Interviewer: The target is small ribosomal subunit protein uS4 from a Candidatus Aenigmatarchaeota archaeon: MKRQRKKYQTPTRPWDKERIESEKVIIKNFGLKSKREIWKTQAMLRKYRRLARELAARKDEKKEKVLMERLMKFGLVTKDSALDSILGLTIDDFLNRRLQTVLHKKGFANTPKQARQFITHGNVMIENKKVAFPSYMVPVAEEDAIVVKTLPVKKANTSGVNGGTAE

The starting design is an 83-residue minibinder: HHHFSDGERRRMEEILIEMQQELFQIIKQIRRMIEMAEEIREIARRAGDERMARMAQRLIEELERMIEMIRRMRMVLQRMVMQ

Computed backbone of the complex, before any changes:
Amino acid sequence: MKRQRKKYQTPTRPWDKERIESEKVIIKNFGLKSKREIWKTQAMLRKYRRLARELAARKDEKKEKVLMERLMKFGLVTKDSALDSILGLTIDDFLNRRLQTVLHKKGFANTPKQARQFITHGNVMIENKKVAFPSYMVPVAEEDAIVVKTLPVKKANTSGVNGGTAE
Amino acid sequence: HHHFSDGERRRMEEILIEMQQELFQIIKQIRRMIEMAEEIREIARRAGDERMARMAQRLIEELERMIEMIRRMRMVLQRMVMQ
């Protein structure tokens, strides 16, 4: 038997109707591809909660500062937040930092599905760098640098502009 | 149907994207000014000068309003790209 190392934990009770229904709502609301994306986010949240508890017990101020600065970069905590504020974070807080979600909420796309399509098709740039994965965690500082392109790369020496752009 | 040539459409998109990037640079400058005003506010608070601290806070609020205006301008430009 070959057991892969997962970045997430599968549910303890896979047939739990209430959990299955809540996951369907999350997938629809955030335009996620599958429940796996929810489970990856949950694993990330559990990791940060575990780290917060460990650092509180060990009182390691250097590692605590690094952790809080990282979370502050993504807007998940503020400069006035204590280490225990991490325990109050939810998966929604993390899902809201996905490029897909930021793109939709800022009005670049009409739906989370459209936002995902813009990203995967390579139309999204942040500070002149293409970002093609919807799960990219957007730092607060980069939110105002997002641009969506709609036209293809220029072709050499033929018709000037690649085909049928439409309104 | 719009009557711009494909070359004109490409050039317009390039300009609109460049304008959005320039507006982002302006936002970054305003954020530096906010940081400076926050330092003034902190200095004033430590000195007990509440009037200076309130003036610094008011400046911060005005600079934040400028950022919001620029964000709206960037969205107008983005909508023009999406035309």

How does it sit?

Designer: Every structure and outcome here is computed rather than measured. Two binder helices meet the target's stretch from D144 to L151. The first runs from E13, beside target T150, to R31, beside target D144. The second hydrogen-bonds to the target's backbone and reaches its F108 and F118. Each step is compared with the best design so far, the reference.

Interviewer: We begin with E13M+R31Y, in the first helix. E13 hydrogen-bonds to target T150 and L151, and R31 forms a salt bridge with target D144. Should this count as a predicted gain in binding?

Designer: No, it is a large predicted loss, with no reliable placement on the target. Methionine cannot replace the glutamate's hydrogen bonds, and tyrosine lacks arginine's charge. Either could be responsible.

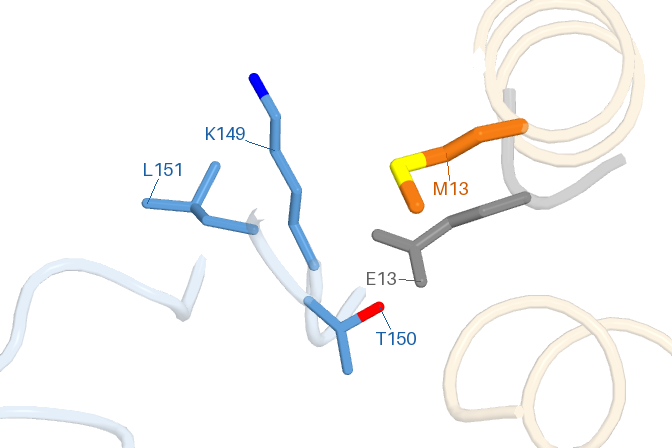
E13M near target K149, T150 and L151, with the old side chain gray, the new one orange and target residues blue. In every panel, a dashed line is a polar contact in that particular model; only those that persist from model to model count as bonds in the text.

Interviewer: Next comes Q20M+R31K. Q20 rests against target V147, and R31 pairs with target D144. Is this predicted to bind worse than the reference?

Designer: No, better, and it becomes the reference. M20 still meets V147, and K31 keeps the salt bridge. Binder M82 also reaches target V148, while binder R71 loses some packing against D144. Nonpolar methionine plausibly suits valine better, though the changes aren't separated.

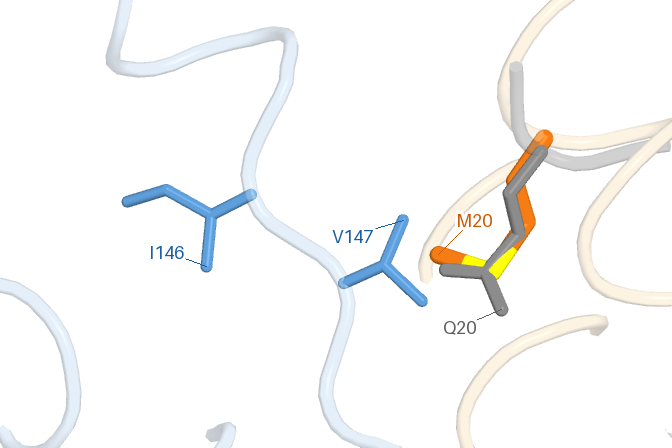
Q20M beside target I146 and V147.

Interviewer: In Q21N+E42D, both in the first helix, Q21 hydrogen-bonds to target N128 and E42 has no lasting contact. Does that hurt or help predicted binding?

Designer: It helps, and both changes carry forward. N21 keeps the bond, and D42 stays off the target. A shorter amide may hold that bond with less flexibility, but the contacts don't explain the gain.

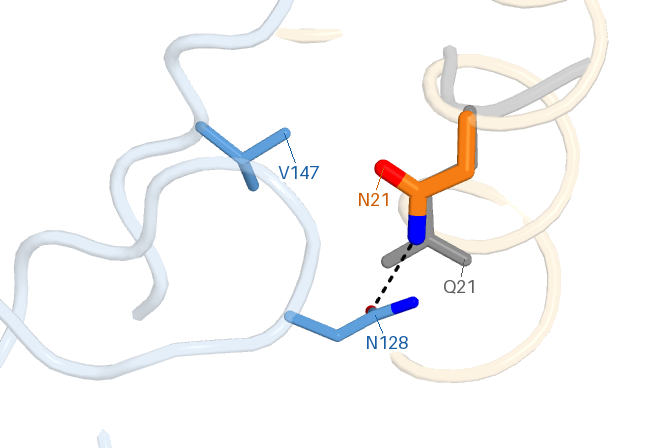
Q21N beside target N128 and V147.

Interviewer: Take F24A+R51E. F24 lies against target E127, D144 and A145, while R51, in the second helix, is off the interface. Does predicted binding drop?

Designer: No, it holds about steady, so the reference stays. A24 touches only A145, but binder K28 gains a salt bridge with E127, which may offset the lost ring. E51 makes no regular contact.

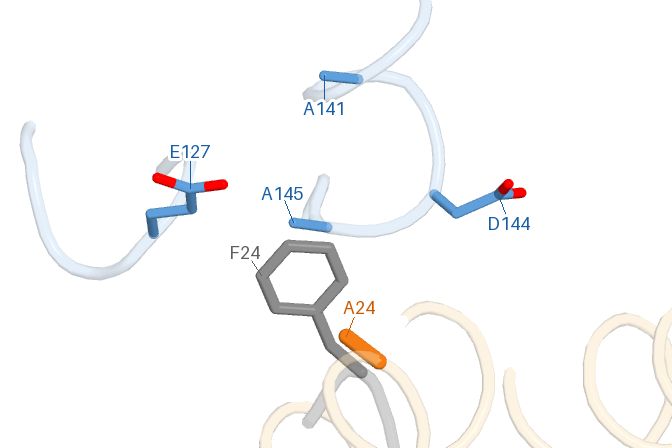
F24A among target E127, A141, D144 and A145.

Interviewer: Now R10L+E13Q. In the reference, R10 leans on target P152, and E13 touches target T150, bonding to its backbone and side chain. Is a gain expected?

Designer: No, predicted binding is about neutral, and neither change is kept. L10 only grazes P152, and Q13 retains just the backbone bond. The lost contacts seem to cost little in this pairing.

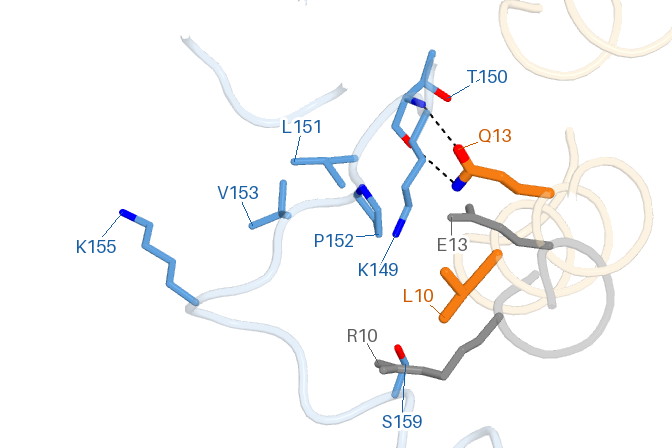
R10L+E13Q near the target stretch from K149 to V153.

Interviewer: With I17L+R74E, I17 sits against target V147 and K149, and R74, in the second helix, hydrogen-bonds to the backbone of target D144 and I146. Is the modelled binding worse?

Designer: Yes, far worse, and no dependable complex emerges. Glutamate cannot donate hydrogen bonds to backbone carbonyls, and it brings negative charge toward D144. That is my main suspect, though leucine's different branching could also matter.

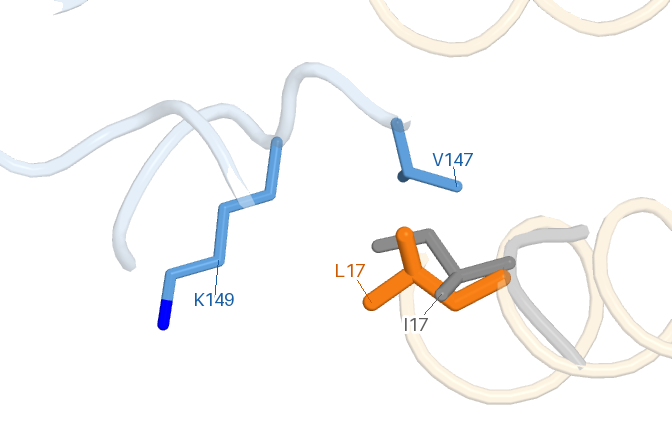
I17L, laid onto the earlier design's pose, beside target V147 and K149.

Interviewer: What about E13Q+F24G? E13 holds target T150, and F24 covers target E127, D144 and A145. Does it hurt or help in the predictions?

Designer: It hurts, and is set aside. Q13 keeps only the backbone bond, and G24 just brushes D144. Binder K28 pairs with E127, as it does with alanine at 24. Glycine offers less surface and tends to loosen helices, which may add to any cost of Q13.

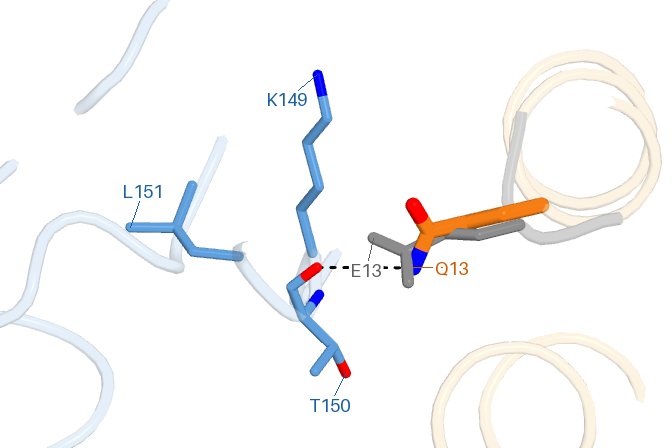
E13Q beside target K149, T150 and L151.

Interviewer: Then H3Y+F24Y. H3 is in the binder's opening loop, without lasting contact, and F24 has the same three target neighbours. Does computed binding fall?

Designer: No, it stays about level, leaving the reference in place. Y24 preserves the packing and hydrogen-bonds to target E127, binder V81 gains a backbone bond to target T150, and Y3 remains free. Exposed hydrogen bonds compete with water, so they may add little.

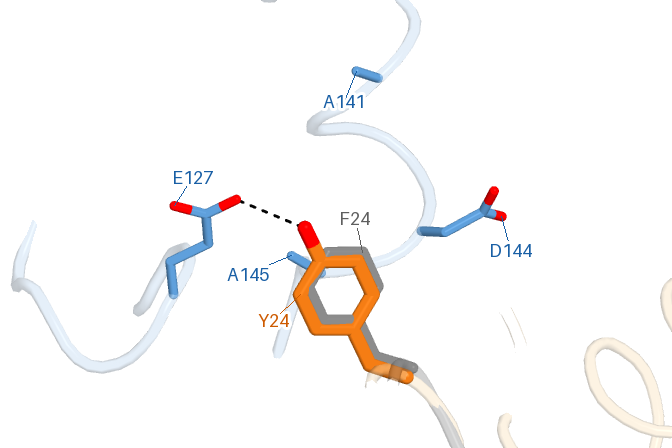
F24Y among target E127, A141, D144 and A145.

Interviewer: M19R+I30L alters two first-helix residues, neither in regular touch with the target. Should it count as a predicted gain?

Designer: Yes, it gains, and becomes the reference. Neither R19 nor L30 engages the target, so contacts offer no explanation. Arginine and leucine both favor helices and might steady the binder's fold, but that is a guess.

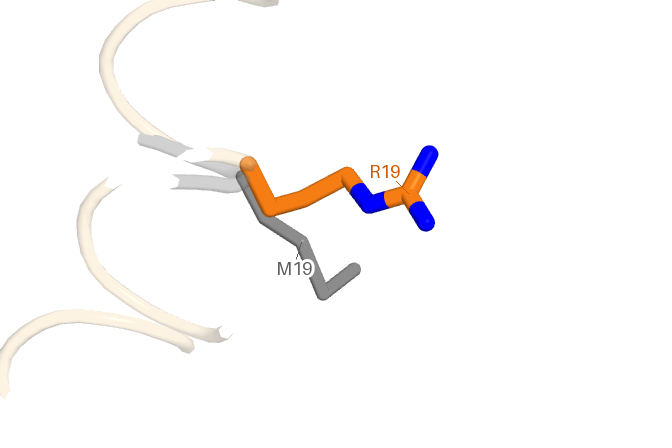
M19R, with no target residue close enough to be drawn.

Interviewer: Consider E13Q+Q25E. E13 now lies against target K149 as well as holding T150, and Q25, further along the helix, has no stable partner. Is this expected to bind worse?

Designer: No, about the same, and the reference stands. Q13 is left with the T150 backbone bond, and E25 finds no partner. Either the loss is small here or E25 offsets it indirectly.

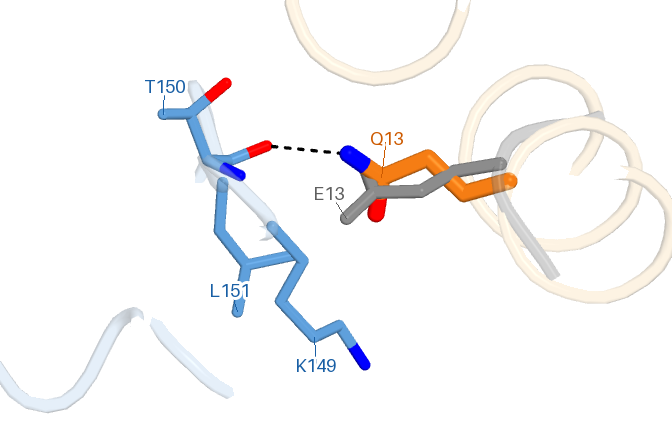
E13Q next to target K149, T150 and L151.

Interviewer: In E13Q+R58Q, E13 starts with those same contacts, and R58, in the second helix, is off the interface. Does predicted binding suffer or benefit?

Designer: It suffers, so both are dropped. Q13 keeps the K149 contact and the T150 backbone bond but misses the threonine's side chain. A neutral amide is generally a weaker acceptor than a carboxylate, which could explain it. Q58 stays clear of the target but might act through the fold.

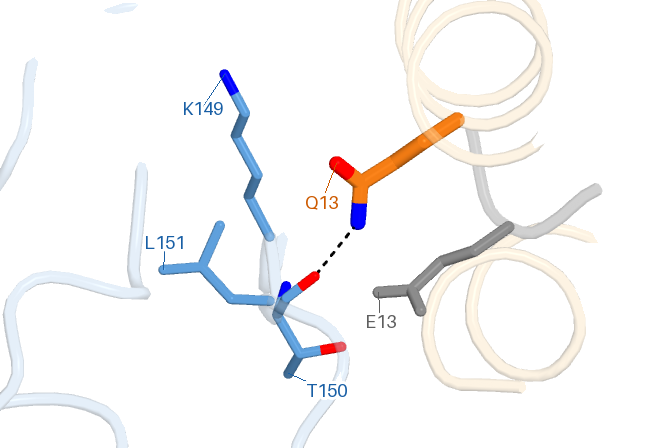
E13Q with target K149, T150 and L151.

Interviewer: And E13Q+M36K? E13 again begins on target K149 and T150, while M36, in the first helix, has no consistent contact. Does modelled binding drop?

Designer: Yes, it drops, and the reference remains. Q13 touches K149 without any bond to T150, and K36 is off the target. Across its pairings, glutamine is neutral or worse and always loses the side-chain bond. That suggests glutamate fits better, although E13Q never appears alone.

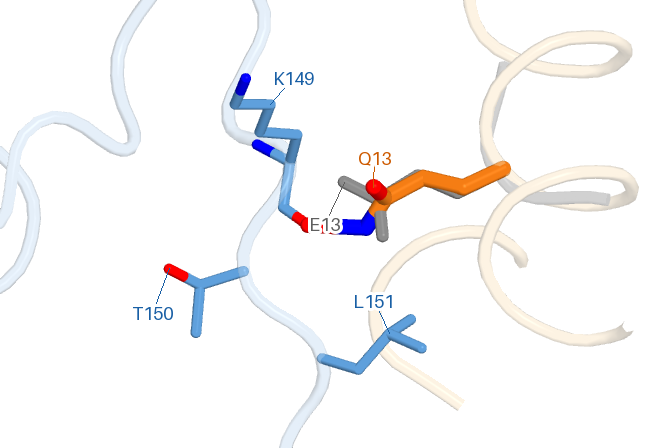
E13Q, with the old binder laid onto the new pose, near target K149, T150 and L151.

Interviewer: Next is F24Y+R71K. F24 rests on target E127, D144 and A145, and R71, in the second helix, lies against D144 in a salt bridge. Is that a predicted gain?

Designer: No, a loss, so it isn't kept. Y24 again adds its E127 bond, and K71 retains both the packing and the bridge, leaving no obvious cause. Since tyrosine is tolerated alongside H3Y, I suspect lysine, which can't grip a carboxylate with two nitrogens as arginine can.

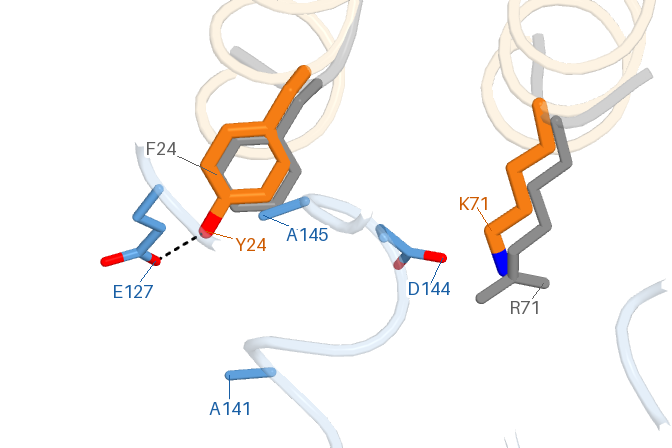
F24Y+R71K among target E127, A141, D144 and A145.

Interviewer: Q78I+V81H falls late in the second helix. Q78 meets target F108 and V148 and bonds to the V148 backbone, while V81 skims target V148, K149 and T150. Is it a worse binder in the predictions?

Designer: Yes, much worse, and it is discarded. I78 touches only F108. H81 picks up a V148 backbone bond and leans on T150, and binder R79 bonds to the backbone of target G107. These apparently can't replace the glutamine's combined packing and bonding, though the bulkier histidine might itself disturb the fit.

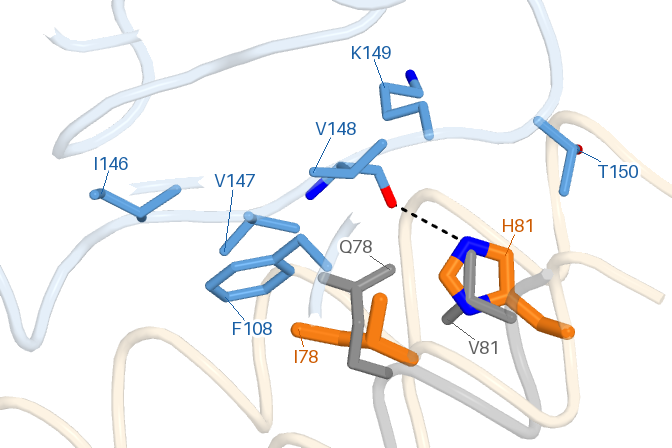
Q78I+V81H beside target F108 and the stretch from I146 to T150.

Interviewer: Now F24H+R71I. F24 covers target E127, D144 and A145, and R71 pairs with D144. Does it hurt or help the predicted binding?

Designer: It hurts badly, with no trustworthy binding arrangement. Isoleucine cannot form the salt bridge, and since position 24 tolerates alanine and tyrosine in other pairings, R71I is the likelier cause. Histidine may still contribute.

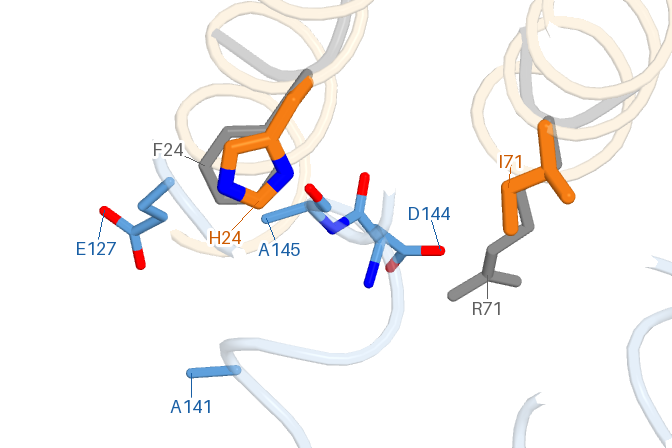
F24H+R71I, laid onto the earlier design's pose, near target E127, A141, D144 and A145.

Interviewer: Which design comes out best overall?

Designer: The one carrying M19R+Q20M+Q21N+I30L+R31K+E42D. It is predicted to bind far better than the start, with a confidently modelled interface, although binder R41 sits near the like-charged target K79. Its sequence is: HHHFSDGERRRMEEILIERMNELFQIIKQLKRMIEMAEEIRDIARRAGDERMARMAQRLIEELERMIEMIRRMRMVLQRMVMQ

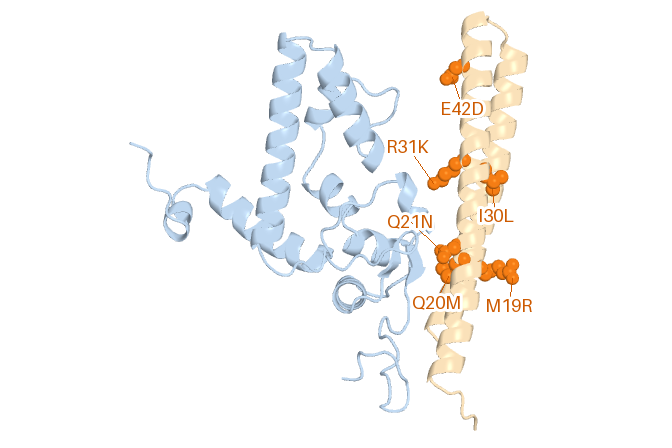
The final complex, target pale blue and binder pale orange, with side chains that differ from the start as orange spheres.

Interviewer: So what does this target want?

Designer: The predictions favor positive charge around target D144, from binder K31 and R71, and hydrogen bonds to the neighbouring target backbone from R74 and Q78. They favor nonpolar I17 and M20 over target V147, with M75 and M82 against target F108 and F118. Glutamate at binder position 13 suits target T150, and a short amide at 21 serves target N128.

Position 24 is more forgiving, though neither alanine nor tyrosine brings a predicted gain, and glycine and histidine appear only in poorer designs. The predictions argue against removing the positive charges near D144, reversing the charge at 74, or putting nonpolar side chains at 13 or 78. Because every change comes paired, each of these preferences remains an inference.